The target is a putative gamma-glutamylcyclotransferase from the grass family, Poaceae, or possibly one domain of it: MAMTPPPPAPAAATGPHNVFVYGSLMADEVVRAILNRVPPAVPAILPDYHRFSIKGRIYPAILPVQSKRVAGLVITGVTEEELQVLDAFEDVEYTRTRVEVSLTDSSEKMLADAYVWSDAEDPDLYGEWDFEEWKKLHKKDFLAMTNGFMHEREQPESKTRVETYQSFMQQREQPTPGGQLDG

The starting design is a 67-residue helical minibinder: SIMREMLELYREALDKGYFEIFHQVRELIKEAQAIQEANGGFSEEDLKELSEKKDKLKEMIKEKDNQ

Structure prediction before any mutation:
Amino acid sequence: MAMTPPPPAPAAATGPHNVFVYGSLMADEVVRAILNRVPPAVPAILPDYHRFSIKGRIYPAILPVQSKRVAGLVITGVTEEELQVLDAFEDVEYTRTRVEVSLTDSSEKMLADAYVWSDAEDPDLYGEWDFEEWKKLHKKDFLAMTNGFMHEREQPESKTRVETYQSFMQQREQPTPGGQLDG
Amino acid sequence: SIMREMLELYREALDKGYFEIFHQVRELIKEAQAIQEANGGFSEEDLKELSEKKDKLKEMIKEKDNQ
Repeated sequence: MAMTPPPPAPAAATGPHNVFVYGSLMADEVVRAILNRVPPAVPAILPDYHRFSIKGRIYPAILPVQSKRVAGLVITGVTEEELQVLDAFEDVEYTRTRVEVSLTDSSEKMLADAYVWSDAEDPDLYGEWDFEEWKKLHKKDFLAMTNGFMHEREQPESKTRVETYQSFMQQREQPTPGGQLDG
Repeated sequence: SIMREMLELYREALDKGYFEIFHQVRELIKEAQAIQEANGGFSEEDLKELSEKKDKLKEMIKEKDNQ
């Protein structure tokens, strides 16, 4: 007998929202690029999840993994409009999922939305994603891509974040027109 | 699952540069995610409809492969 599906998100979930973030959105500069402000955030732990690296991506994914934990932040006071912007930014690779987190400073439990990887059996997930490494090696490129994506969102049929990143990384890997330096 | 199958087509279309198909697969995934959010899962009718749309997109990729 199949389990009954979980209930849908509450119909009155028009805000304010709590969003648990565990990757690039832990950087204030990224949040500002996407939302045009930095809402208040507090440290939190998401139990029974693991934060994976993704082959070919510089950003992480989480999936349920018993007895693992993810340290992150809860961004509070997120409006419905801002949540829709985050949904568009995270797009279809992630599914917004209601979770319960523990606030690090108070041990208080809190319900929040988290962006959980949509492919629970993705073979490209591996290891453990490291925020300090990302800040050192990837934050600048991620911000440039993010700013480009947010700029292009004003166009019909704009590129997704994934397309923008792929194009951006390809341009950066191409040599300068190699046989013809202008000089 | 149906979600995994669609995400596999998503990655395939992106990697091959079939961007029109990529966006159509992306829209199908959004439809599926909306159904899951609203209903907490997929009915048999939902699965049939999603699978038919997925199969059409898979055929479009195969056709593009033969150009």

The site on the target is largely built from loops, which carry Ile54, Lys55, Arg57, Asp91, Val92, Glu93, Thr160 and the acidic stretch from Ser118 to Asp124. A strand contributes Thr95, and a helix contributes Val162, Glu163 and Gln166. The binder meets this surface with its first two helices. All structures and outcomes described here are model predictions rather than experimental results. Each candidate is made from, and compared with, the best design so far, termed the baseline.

## Tyr10Leu, Leu14Lys and Ile29Leu

In the starting binder, Tyr10 rests against target Val92 and Glu93, Leu14 against Val162, Glu163 and Gln166, and Ile29 against Val92. With all three substituted, the predicted binding outlook is strongly negative, and the baseline stands. No reliable pose emerges. Losing an aromatic ring and placing a charge at a packing position could both be costly, but the effects cannot be separated.

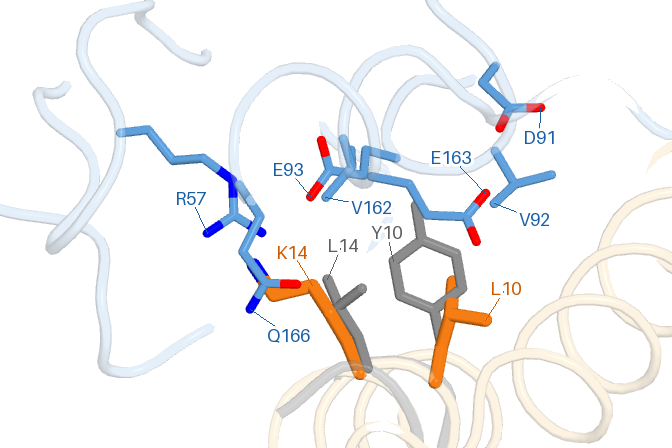
Leu14Lys and Tyr10Leu are overlaid on the baseline pose near target Val92, Glu93 and Val162, with old side chains gray, new ones orange and target residues blue. In every panel, a dashed line is a polar contact in that particular model; a bond that most other predictions lack is treated as absent in the text.

## Arg4Asp, Phe19Lys and Gln33Glu

Binder Arg4 forms a salt bridge with target Asp119 and a hydrogen bond to the Glu121 backbone. Phe19 lies against Glu163, and Gln33 hydrogen-bonds to the Val92 backbone. In terms of predicted binding, these substitutions make the binder far inferior to the baseline. The model cannot place it with confidence. Plausibly, aspartate is repelled by the acidic loop, while glutamate lacks glutamine's hydrogen-bond donor.

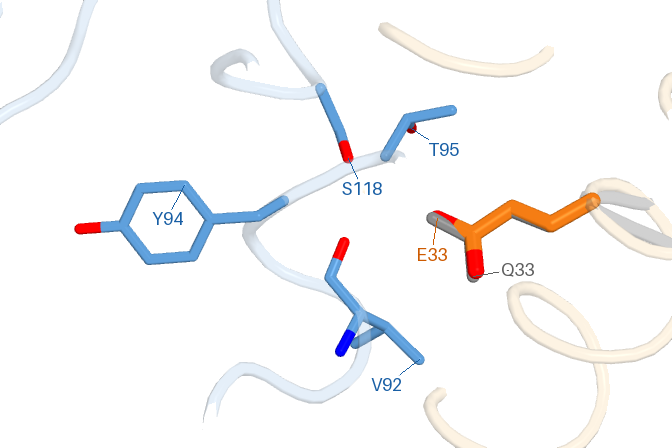
Gln33Glu is overlaid on the baseline pose beside target Val92, Tyr94, Thr95 and Ser118.

## Asp15Glu

Asp15, on the binder's first helix, only grazes target Gln166. Introduced into this binder, Asp15Glu is a predicted improvement for binding, and it joins the baseline. Glutamate touches Gln166 just as lightly, so that contact does not explain the gain. Its greater helix propensity may contribute.

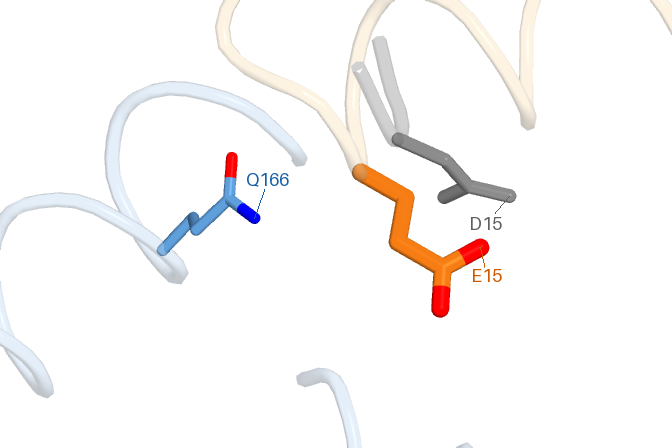
Asp15Glu is shown with target Gln166.

## Arg4Tyr and Gln33Leu

In the current baseline, Arg4 lies against target Asp119 and Glu121, while Gln33 hydrogen-bonds to Thr95, Ser118 and the backbone of Val92 and Tyr94. For binding to the target, the pair is predicted to be highly detrimental and is not retained. The pose becomes uncertain. Tyrosine offers the acidic loop no positive charge, and leucine's side chain cannot form hydrogen bonds, so either may be responsible.

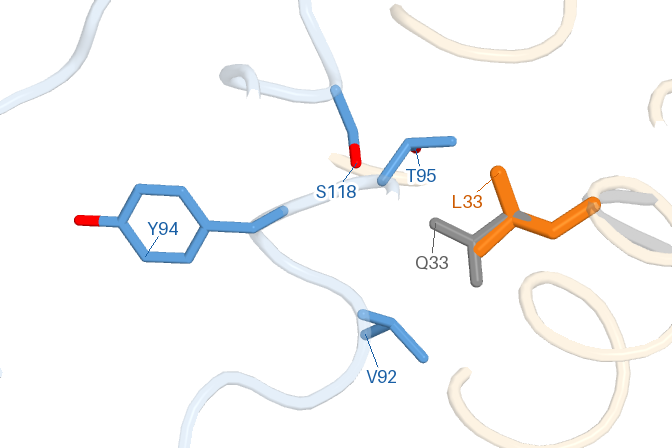
Gln33Leu is overlaid on the baseline pose with target Val92, Tyr94, Thr95 and Ser118.

## Ile2Leu

Ile2, near the binder's amino terminus, has no lasting contact with the target. The computed binding outlook for Ile2Leu is negative, and isoleucine stays. Leucine makes no stable contact either, leaving the decline unexplained by the interface.

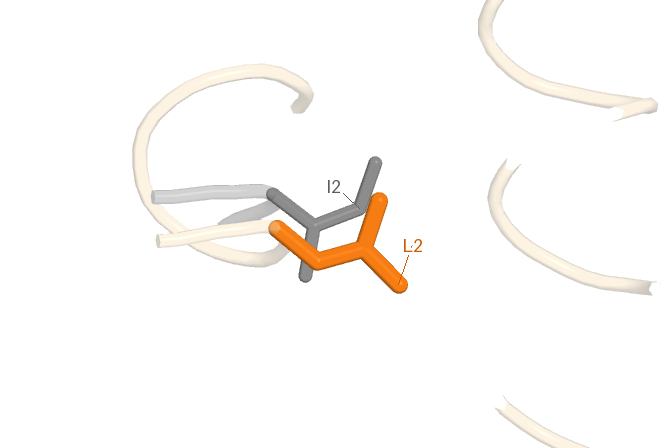
Ile2Leu is shown, with no target residue close enough to draw.

## Arg4Leu, Leu7Tyr and Gln33Val

Binder Leu7 sits against target Ser118 and Asp119, between Arg4 on the acidic loop and the hydrogen bonds of Gln33. This candidate is predicted to be far inferior to the baseline in binding the target. It has no dependable pose. Since the charge at position 4 and the amide at position 33 are again lost together, little can be inferred about tyrosine at position 7.

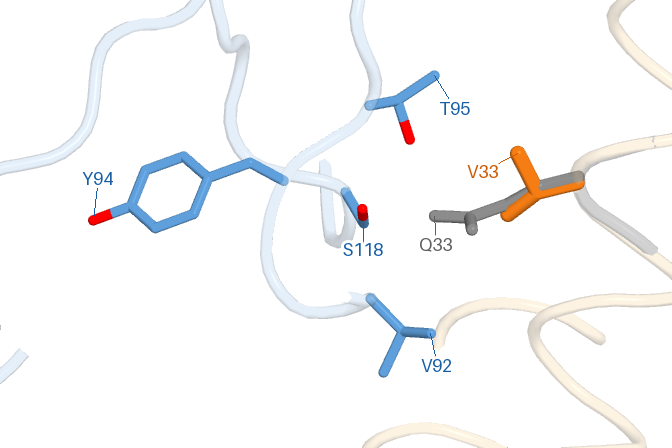
Gln33Val is overlaid on the baseline pose near target Val92, Tyr94, Thr95 and Ser118.

## Leu7Phe, Glu37Asp and Lys48Glu

Of these binder residues, only Leu7 consistently touches the target, at Ser118 and Asp119. Together, the substitutions are an expected improvement for binding, and all three are carried forward. Phe7 keeps both neighbours and also reaches Val92, whereas Asp37 and Glu48 remain out of contact. Tyr10 gains a hydrogen bond to target Glu93, and Gln33 loses the one to Thr95. The larger ring may fill the space between the loops better, although its contribution is not isolated.

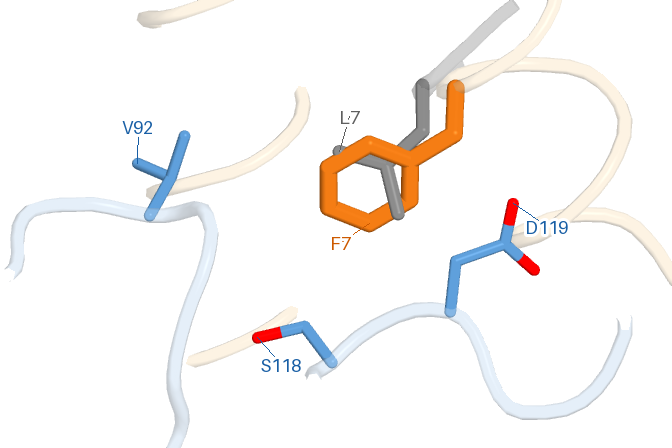
Leu7Phe is shown with target Val92, Ser118 and Asp119.

## Gln24Glu

Gln24, on the binder's second helix, does not steadily engage the target. For binding, Gln24Glu is predicted to be roughly neutral, and the baseline is unchanged. Glutamate likewise stays clear of the interface, which probably explains why the added charge is tolerated.

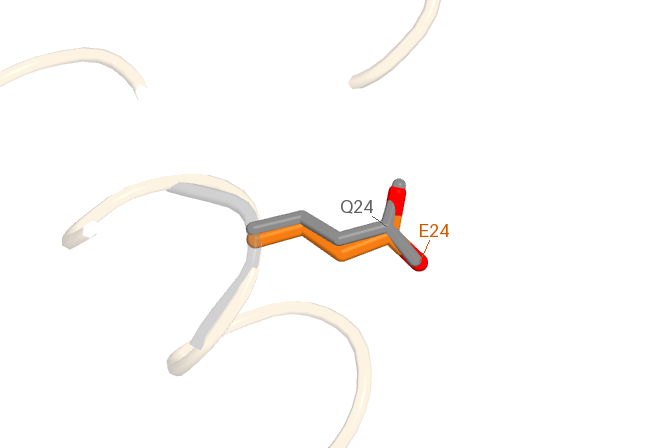
Gln24Glu is shown, with no target residue within drawing range.

## Gln36Lys and Lys56Glu

Neither Gln36, on the binder's second helix, nor Lys56, on its third, maintains contact with the target. The modelled binding outlook for this pair is positive, and both enter the baseline. The new side chains also lie outside the interface. Elsewhere, Arg4 gains a salt bridge to target Asp119 and loses one to Glu121, while Arg11 comes near the like-charged Arg57. Any benefit appears indirect, and these shifts do not clearly account for it.

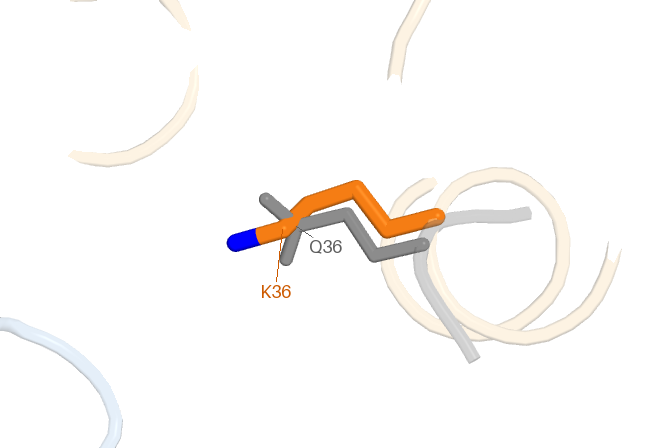
Gln36Lys is shown, with no target residue near enough to appear.

## Arg4Lys, Tyr10Asp and Arg26Lys

Binder Arg4 now forms salt bridges with target Asp119 and Asp122, and Tyr10 contacts Val92 and Glu93. Arg26 pairs with Asp91 while lying against Val92 and Thr160. The substitutions are predicted to leave binding far inferior to that of the baseline, which is kept. No credible pose is found. Both lysines preserve the charge, though not arginine's hydrogen-bonding geometry, while Asp10 replaces a ring with an acid near Glu93 and may be the larger disruption.

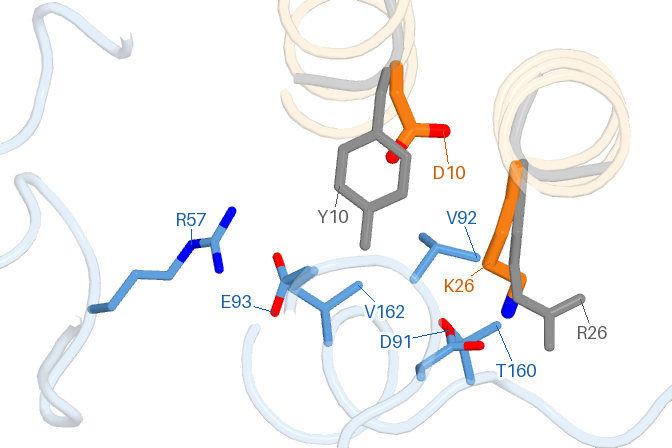
Arg26Lys and Tyr10Asp are overlaid on the baseline pose near target Asp91, Val92, Glu93 and Thr160.

## Phe7His, Arg11Gln and Leu14Pro

Binder Phe7 spans target Val92, Ser118 and Asp119. Arg11 forms a salt bridge with Asp124 and a hydrogen bond to the Lys55 backbone, and Leu14 rests on the target helix, with a backbone hydrogen bond to Gln166. This combination is a large predicted setback for binding and is discarded. His7 retains only Asp119, while Gln11 and Pro14 merely brush the target. Tyr10 reaches Val162 but loses its hydrogen bond to Glu93, and Arg26 no longer packs against Asp91 and Val92. Reduced packing, lost charge and a helix distorted by proline may all contribute.

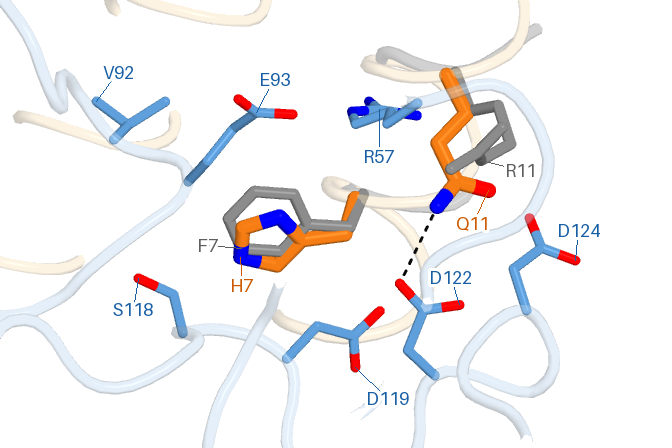
Arg11Gln and Phe7His are shown with target Arg57, Val92, Asp119 and Asp124.

## Phe7Val, Leu14Val and Ile29Lys

Binder Phe7 and Ile29 both touch target Val92, while Leu14 covers Val162, Glu163 and Gln166. For binding, these substitutions are computed to be strongly detrimental, so the baseline holds. The binder shifts: Val7 meets Val92 and Glu93, Val14 loses steady contact, and Lys29 hydrogen-bonds to the backbone of Asp91 and Tyr94. Arg11 exchanges Asp124 for Glu93, and Tyr10 turns from Glu93 to Asp91. These new polar contacts apparently do not compensate for the packing lost with the shorter valines.

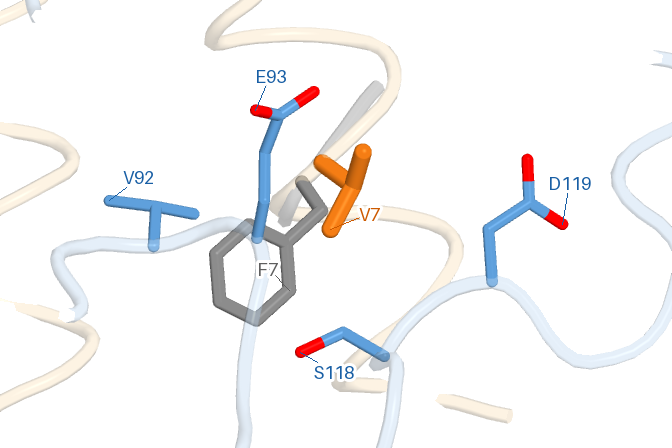
Phe7Val is shown with the earlier binder overlaid on the new pose, near target Val92, Glu93, Ser118 and Asp119.

## Phe7Lys and Lys30Met

Binder Phe7 contacts target Val92, Ser118 and Asp119, and Lys30 also leans on Val92. The predicted binding outlook is strongly negative, and neither substitution is kept. The model settles on no trustworthy pose. Despite the nearby acids, position 7 seems to need hydrophobic bulk more than charge, although Met30 may share the responsibility.

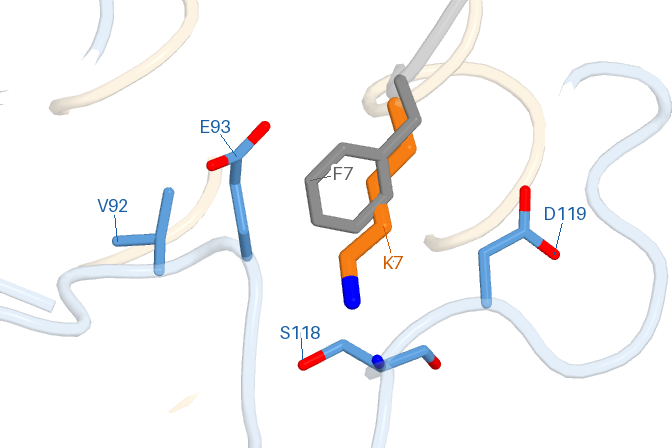
Phe7Lys is shown with target Val92, Glu93, Ser118 and Asp119.

## Tyr10Glu

Binder Tyr10 lies against target Val92 and Glu93 and hydrogen-bonds to the latter. Tyr10Glu alone is expected to make the binder far inferior to the baseline, and tyrosine is retained. No convincing pose remains. Glutamate, like the earlier leucine and aspartate, lacks the ring and hydroxyl that appear to secure this position, and its charge probably repels Glu93.

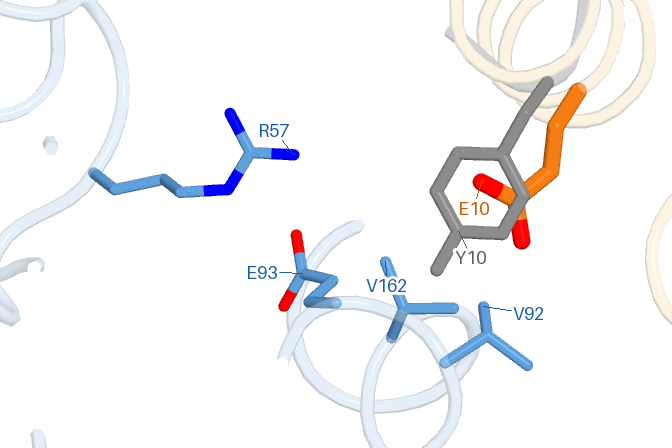
Tyr10Glu is shown with target Arg57, Val92, Glu93 and Val162.

## Arg11Lys

Binder Arg11 engages target Asp124 and the Lys55 backbone, close to Arg57. Arg11Lys is a roughly neutral change for predicted binding and is not adopted. Lysine forms salt bridges with Asp122 and Asp124, without the backbone hydrogen bond or the close approach to Arg57, while binder Glu8 comes near the like-charged Asp119. These changes presumably balance, suggesting that either basic residue can serve.

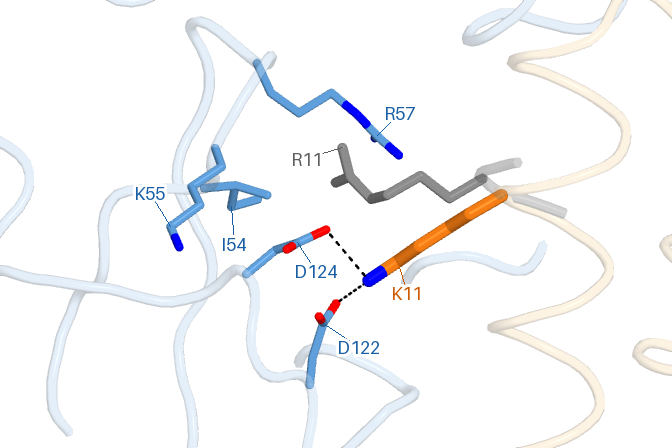
Arg11Lys is shown with target Lys55, Arg57, Asp122 and Asp124.

## The resulting design

The best design carries Leu7Phe, Asp15Glu, Gln36Lys, Glu37Asp, Lys48Glu and Lys56Glu. It is predicted to bind far better than the starting design, with a confidently modelled interface: SIMREMFELYREALEKGYFEIFHQVRELIKEAQAIKDANGGFSEEDLEELSEKKDELKEMIKEKDNQ

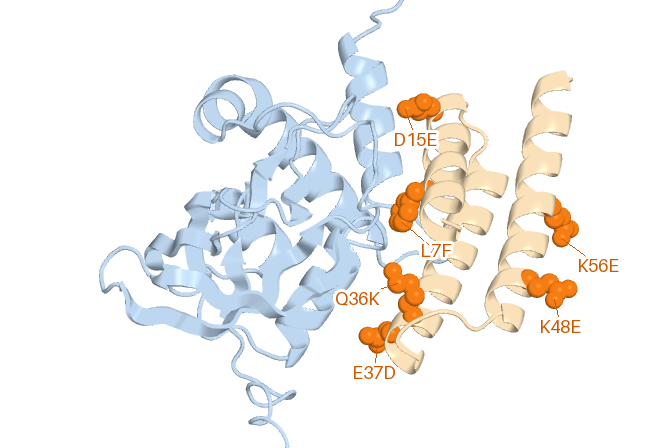
The whole final complex is shown with the target pale blue, the binder pale orange and side chains that differ from the start as orange spheres.

The predictions favor a binder that surrounds target Val92 with hydrophobic surface and presents positive charge to the neighbouring acids. Around Val92, they favor phenylalanine at binder position 7 and tyrosine at position 10, supported by Ile29 and Lys30. The acidic loop suits arginine at position 4 and arginine or lysine at position 11, while Arg26 pairs with target Asp91. Glutamine at position 33 supplies hydrogen bonds to Ser118 and the Val92 backbone. The target helix is covered by Leu14, Phe19 and Phe22, with His23 hydrogen-bonding to Glu163. Glutamate is preferred to aspartate at the peripheral position 15, and isoleucine to leucine at position 2.

The clearest substitution to avoid is an acid at position 10. The predictions also argue against small or charged side chains at positions 7 and 14, proline within the first helix, and loss of the Arg4 charge or Gln33 amide, although that evidence comes from combined substitutions.